# Mutating a minibinder against a RelE/ParE family toxin

Target, a type II toxin-antitoxin system RelE/ParE family toxin from Candidatus Aeolococcaceae (possibly one domain): MRLLWSERALVDLGRAAEWSISQAEAVVNAMTWMAETGFSLGRHVAGAEDLYWPAPPLGVFYRVESETMHVLRVIDVRRRREPW

Starting binder, 94 residues: EEATYELNPPSGARVTIVLSGDVRIILDFESGTFEITPYIKEEDFRELLSLVLEVYRTVLEELKKNGGDEEEIESLTNFAAEVILELIRAVKNQ

Modelled complex:
């Protein structure tokens, strides 16, 4: 399965890497593994086709379409005022 | 032969990222290839990352101005993602 990053997810990953290279790498490794194996391990977001993978302190929103895993967002749950 | 060749109008640009007088990253958007010099120090990482993102944003804006479609934008974004992933790994492995 091909792994692609949206514009926003790319910026999100860069921001995360500025704070913690190892946490950004953990996100990369997890998403790469899921794409290479074809096993999407994320849970569905209620009311959406989006999938969510927790990689604390980060979280990854993504979709799987047509043999492509598309990363949509990489959030830092510690920096959000609202719960995820 | 050249440090910075051209930002072709243009997604075909070859971009050279220089930090502290040294060539650190070469991006070839036409062939979809890149080079990162070895021995990336952690202290240089944030600035190199910022420069890669700035180049990406600049090339993306130019692509959109020139009527680039979703597939072209996706391809450019994927290329930039590969550069950032390799940059992260290059620092981690030092």
């Amino acid at each position: 399965m091909r792994l692609l990053w949206s514009e926003r997810a790319l910026v999100d990953l860069g921001r995360a890497a500025e704070w913690s290279i190892s946490q950004a790498e953990a996100v990369v490794n997890a998403m790469t593994w899921m794409a290479e194996t074809g096993f999407s391990l994320g849970r569905h977001v209620a009311g959406a086709e989006d999938l969510y993978w927790p990689a604390p302190p980060l979280g990854v929103f993504y979709r799987v379409e047509s043999e492509t895993m598309h990363v949509l967002r990489v959030i830092d749950v510690r920096r959000r005022r609202e719960p995820w | 032969e050249e440090a910075t060749y051209e930002l072709n109008p243009p997604s075909g640009a070859r971009v050279t990222i220089v930090l502290s007088g040294d060539v650190r990253i070469i991006l070839d958007f036409e062939s979809g290839t890149f080079e990162i010099t070895p021995y990336i120090k952690e202290e240089d990482f944030r600035e190199l990352l910022s420069l890669v993102l700035e180049v990406y944003r600049t090339v993306l804006e130019e692509l959109k101005k020139n009527g680039g479609d979703e597939e072209e934008i996706e391809s450019l974004t994927n290329f930039a993602a590969e550069v950032i992933l390799e940059l992260i790994r290059a620092v981690k492995n030092q």

The site combines a target strand, around L4 and W5, with a helical surface where hydrophobic L10, A17, I21 and V28 lie among acidic E7, E18 and E25. Binder helix 1 runs along target E7 to I21, while helix 2 reaches from the strand to E25 and V28.

Every structure and binding effect described here is a computational prediction, not a measurement. Mutations are always in the binder, and each trial is compared with the parent sequence, the best design so far.

## Trial 1

S50→A changes a helix 1 residue with no stable contact. In helix 2, I88→A and K92→A shorten side chains lying against target E25, with I88 also touching target A17. Predicted affinity is far higher, and this becomes the parent sequence. The binder shifts, settling A88 against target A17 and I21 and pairing R46 with target E18. Reduced bulk may allow a closer fit, though no mutation is tested alone.

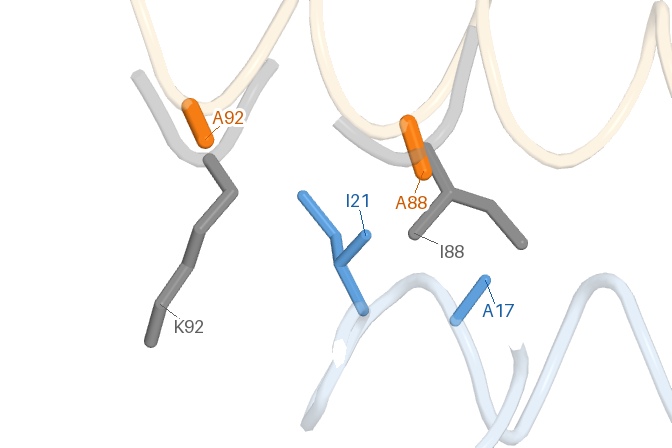
I88→A and K92→A by target A17 and I21, old binder overlaid on the new pose, with old side chains gray, new ones orange and target residues blue. Dashes in these pictures mark polar contacts in a single prediction; the text counts only contacts that most of the models share.

## Trial 2

R46→K alters the helix 1 arginine that forms a salt bridge with target E18, near target R15. The variant ranks worse. Lysine still touches E18 but loses the bridge, so arginine's reach probably matters.

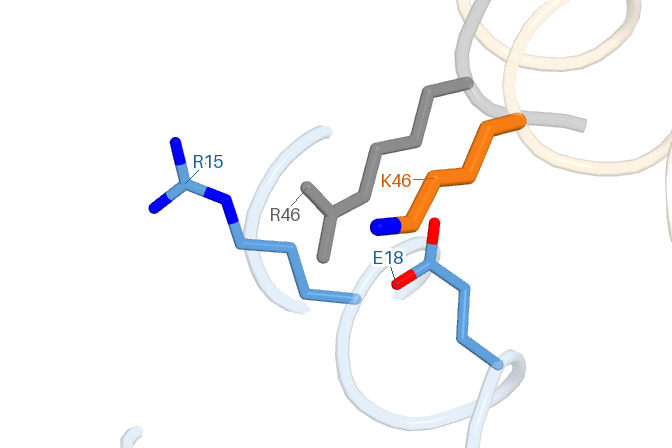
R46→K with target R15 and E18.

## Trial 3

Helix 2 receives E71→L, E74→K and R89→K. E71 grazes target R2, E74 touches R2 and hydrogen-bonds to the target L3 backbone, and R89 meets target I21 and E25. The set is predicted to be severely damaging. No reliable pose emerges; removing acids and adding lysine beside target R2 may be responsible.

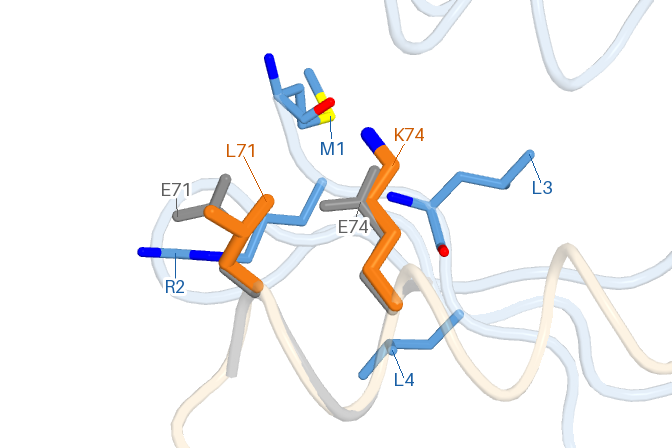
E74→K and E71→L overlaid on the parent pose, near target R2 and L3.

## Trial 4

I73→L reshapes a helix 2 side chain resting on target L4. It is superior by the score and is carried forward. Leucine only brushes L4, and the contacts do not explain the gain.

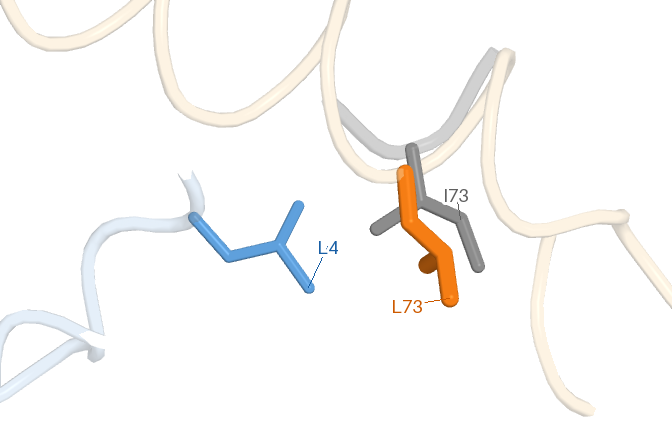
I73→L beside target L4.

## Trial 5

T77→V replaces a helix 2 threonine that lies against target W5 and hydrogen-bonds to its backbone. Predicted affinity is far lower, and the binder's placement is uncertain. Valine has a similar shape but no hydroxyl, which points to the hydrogen bond as an anchor.

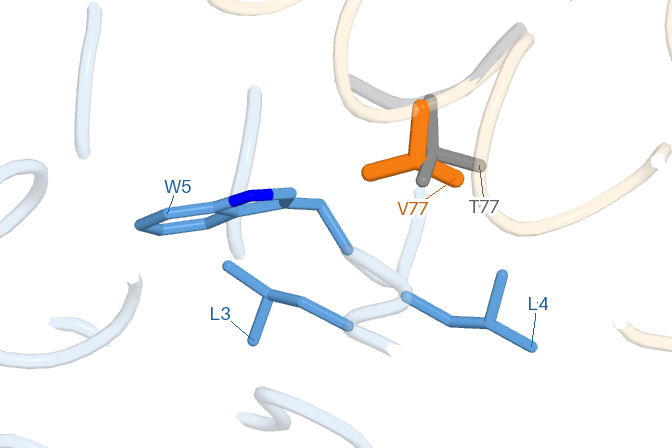
T77→V overlaid on the parent pose, with target L3, L4 and W5.

## Trial 6

R57→A truncates a helix 1 arginine that forms a salt bridge with target E7. The mutation is predicted to be deleterious. Alanine hardly reaches E7, so the lost charge pair is the likely cost.

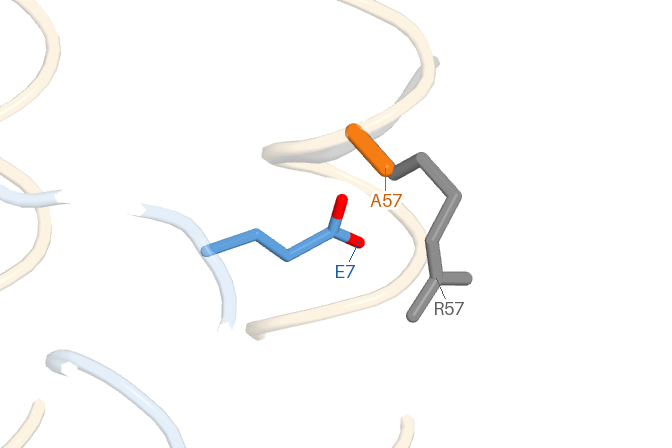
R57→A beside target E7.

## Trial 7

Helix 1 takes E42→R, at a position without steady contact, and F45→Y, whose ring rests on target E18. The pair ranks better and joins the parent sequence. R42 grazes E18, while Y45 keeps the ring contact and hydrogen-bonds to the target G14 backbone. Glycine leaves its backbone accessible, so this bond may help, as may the charge reversal near E18.

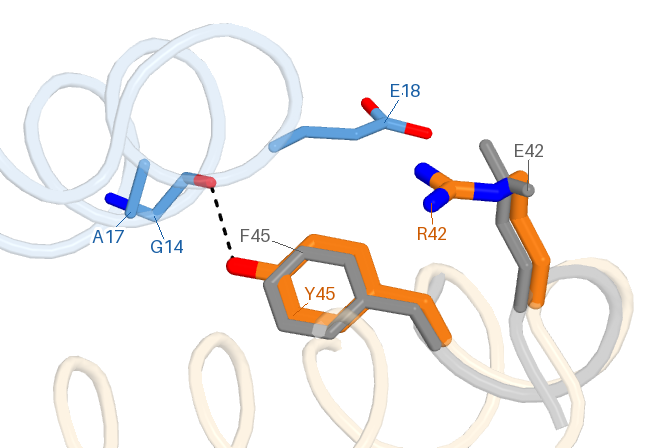
F45→Y and E42→R with target G14, A17 and E18.

## Trial 8

L53→D replaces a helix 1 leucine covering target L10 and V11, and E74→W replaces the helix 2 glutamate at target R2 and L3. The result is far inferior by the score. W74 retains the backbone bond to L3, but binder E70 loses its packing against R2. D53 puts an acid near target E7 in place of hydrophobic contact, plausibly the larger problem.

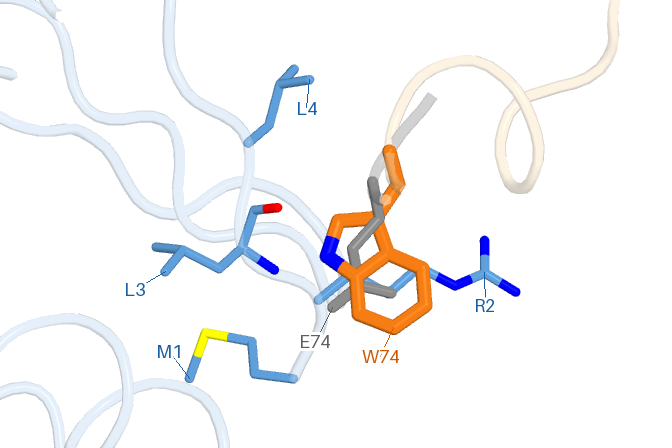
E74→W with target M1 through L4.

## Trial 9

Y45→R, I84→S and A88→Y span both helices. Y45 contacts target G14 and E18, I84 target L10, and A88 target A17 and I21. The variant ranks far worse and cannot be placed confidently. Crowding at 88, reduced hydrophobic surface at 84 and the missing tyrosine could all contribute.

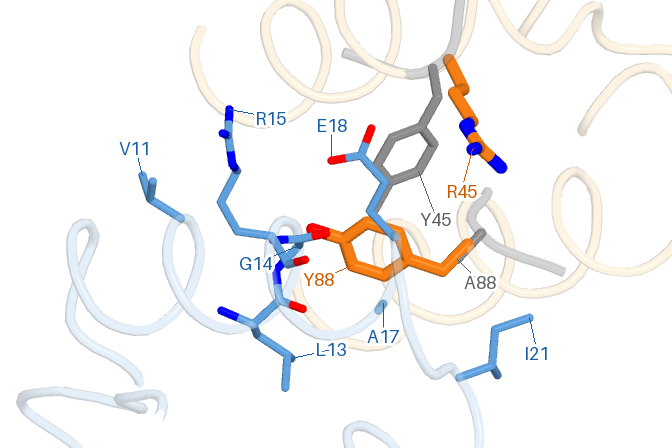
A88→Y and Y45→R overlaid on the parent pose, near target G14, A17, E18 and I21.

## Trial 10

In helix 2, L73→P changes a residue skimming target L4, and R89→T one that touches target I21 and pairs with E25. Predicted affinity is much lower. The E25 salt bridge disappears, as does that between binder E70 and target R2. Proline may also distort the helix.

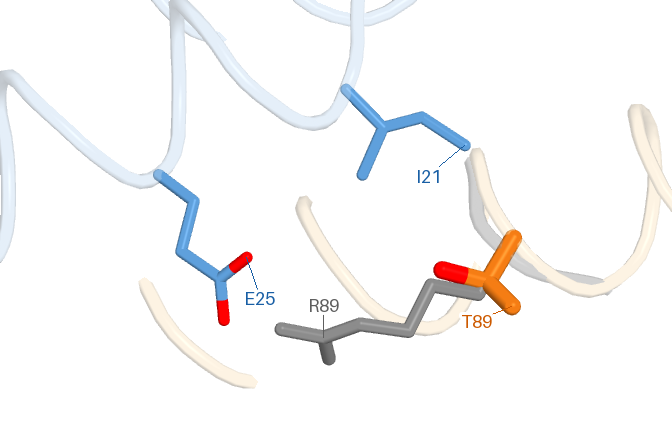
R89→T with target I21 and E25.

## Trial 11

R42→L, Y56→L and R89→Q alter, respectively, a light contact with target E18, helix 1 packing against target L10, and the contacts with target I21 and E25. Together they are predicted to be neutral, and the parent sequence stays. L56 scarcely reaches L10, and Q89 keeps only I21, suggesting that the E25 salt bridge is dispensable.

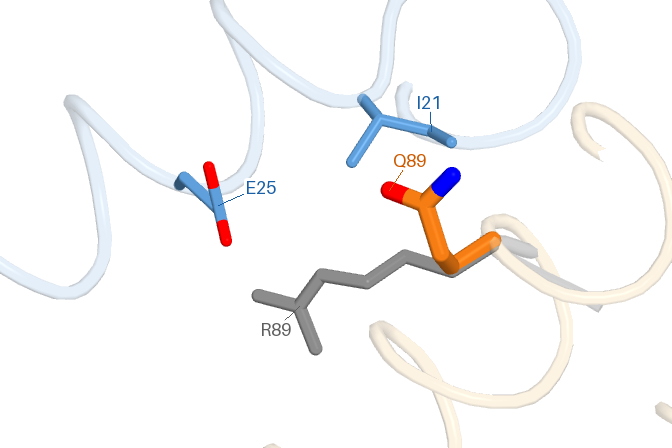
R89→Q with target I21 and E25.

## Trial 12

Y45→R and T77→I replace residues that hydrogen-bond to the target backbone at G14 and W5. This pair is predicted to be highly deleterious. There is no dependable pose, but the loss of both hydroxyls is a likely cause.

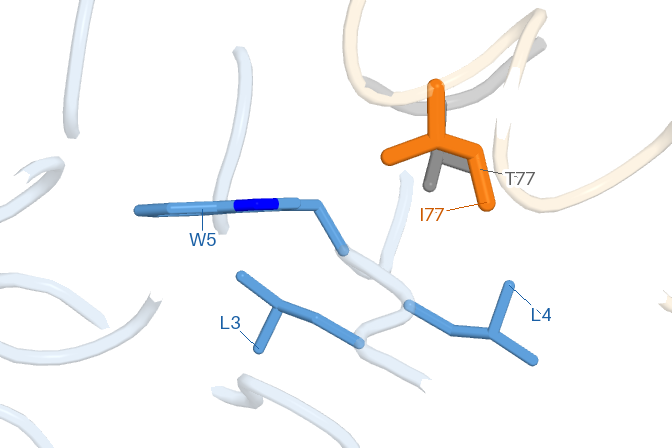
T77→I with target L3, L4 and W5.

## Trial 13

R57→K, E74→L and A88→E change the partners of target E7, of R2 and L3, and of A17 and I21, respectively. The design ranks far worse, with its placement unresolved. Glutamate probably suits the hydrophobic spot at 88 poorly, though the other mutations may share the cost.

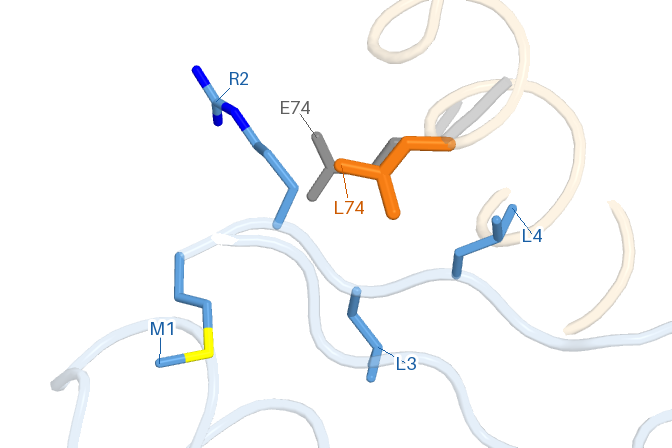
E74→L with target M1 through L4.

## Trial 14

L51→G in helix 1 and A92→K in helix 2 affect residues without lasting target contact. Predicted affinity is about unchanged, and neither is kept. Neither new residue engages the target. The tolerated return of K92 hints that its removal did not drive the gain in trial 1.

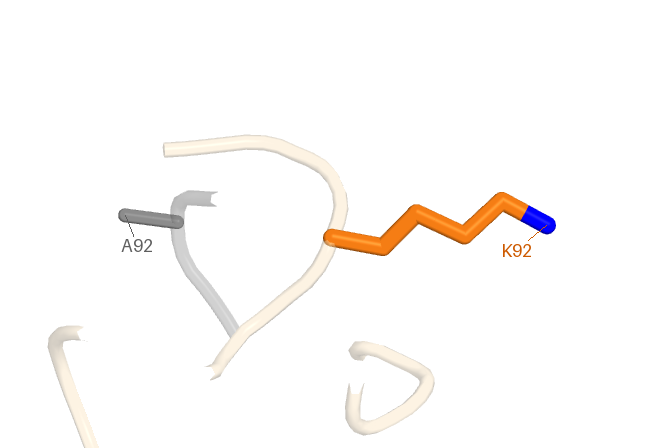
A92→K, with the old binder overlaid on the new pose and no target residue near enough to draw.

## Trial 15

In helix 2, N78→I replaces a hydrogen-bond partner of target W5, and A88→V enlarges the residue against target A17 and I21. The combination is predicted to be very damaging and yields no trustworthy pose. Either the missing bond or branched bulk at 88 could account for it.

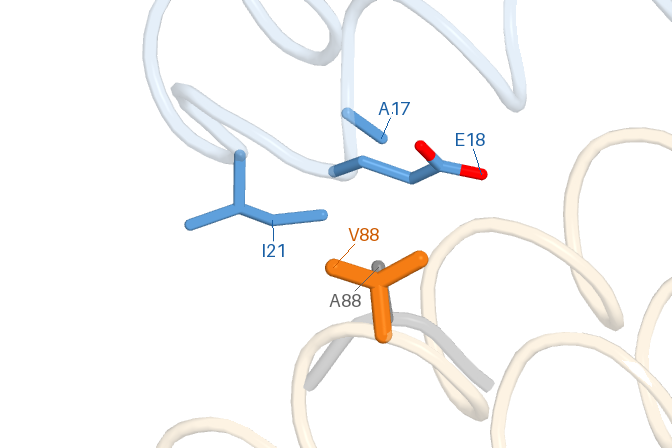
A88→V with target A17, E18 and I21.

## Trial 16

Y45→D exchanges the helix 1 ring lying over target G14 and E18. It scores as far inferior. Aspartate loses the packing and backbone bond, and probably repels nearby E18.

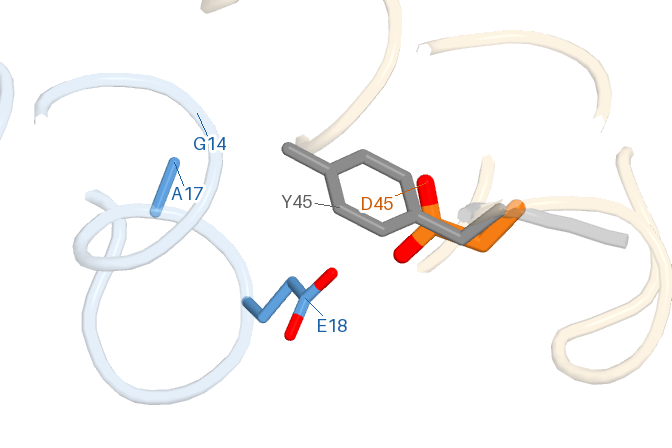
Y45→D with target G14, A17 and E18.

## Trial 17

L53→I and Y56→F alter helix 1 residues on target L10, with L53 also covering target V11. E71→D shortens a helix 2 acid that grazes target R2. The set is predicted to be advantageous and becomes the parent sequence. I53 touches target E7 as well as L10 and V11, F56 has no stable contact, and D71 forms a salt bridge with R2. The wider packing or the new bridge may explain the gain.

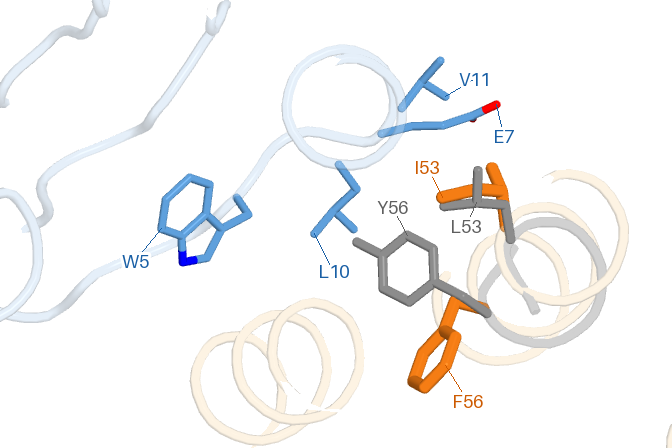
L53→I and Y56→F with target W5, E7, L10 and V11.

## Trial 18

E47→L changes a helix 1 residue without steady contact, L49→V one resting on target G14, and L73→I one brushing target L4. The variant ranks about level and is not retained. V49 draws back from G14 while I73 regains packing against L4, so the effects may offset each other.

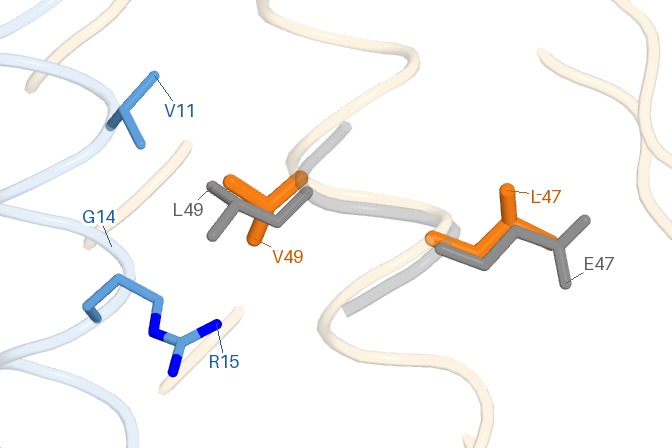
L49→V and E47→L with target V11, G14 and R15.

## Trial 19

Helix 2 takes E70→D, A81→Q and R89→K. E70 pairs with target R2, A81 lightly touches target W5, L10 and L13, and R89 meets target I21 and E25. The mutations are predicted to be tolerated, and the parent sequence stands. Q81 fits against target W5, L13 and V28, and K89 keeps the E25 salt bridge. However, D70 loses the R2 bridge and binder N78 its bond to W5, perhaps cancelling any benefit.

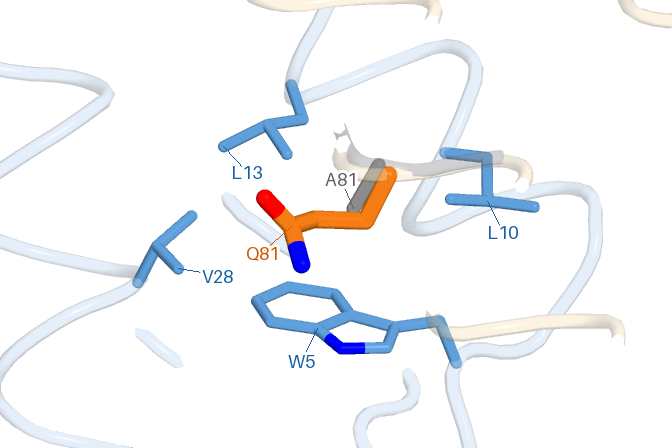
A81→Q with target W5, L10, L13 and V28.

## The final design and what the target wants

The best design comes from trial 17 and ranks far better than the start, with a confidently predicted interface. It carries E42→R, F45→Y, S50→A, L53→I, Y56→F, E71→D, I73→L, I88→A and K92→A.

Final sequence: EEATYELNPPSGARVTIVLSGDVRIILDFESGTFEITPYIKREDYRELLALVIEVFRTVLEELKKNGGDEDELESLTNFAAEVILELARAVANQ

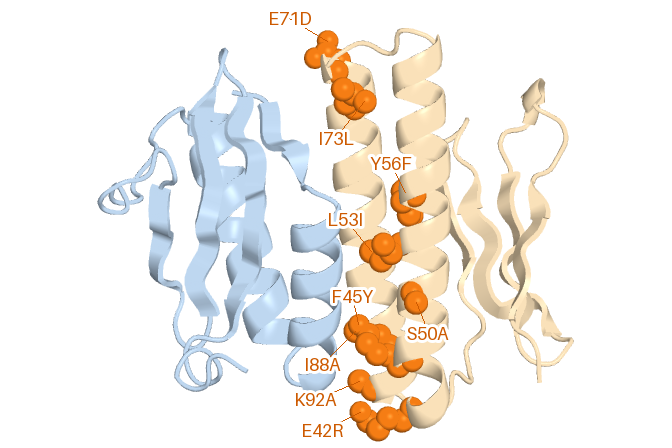
The final complex, target pale blue and binder pale orange, with side chains that differ from the start as orange spheres.

On binder helix 1, the predictions favor tyrosine at 45 to reach the target G14 backbone, arginines at 46 and 57 for target E18 and E7, and a hydrophobic residue at 53 over target L10 and V11.

On helix 2, they favor threonine at 77 for the target W5 backbone. Less directly, modelled contacts and combined mutations support asparagine at 78, acids at 70, 71 and 74 around target R2, hydrophobic residues at 84 and 85, and a small alanine at 88 against target A17 and I21. Position 89 appears more permissive, accepting glutamine or lysine in some combinations.

The predictions argue against removing the hydroxyl at 77, shortening the arginines at 46 and 57, or placing acids near target E7 and E18. Bulk at 88 and proline within helix 2 also look unfavorable, although both are seen only alongside other mutations.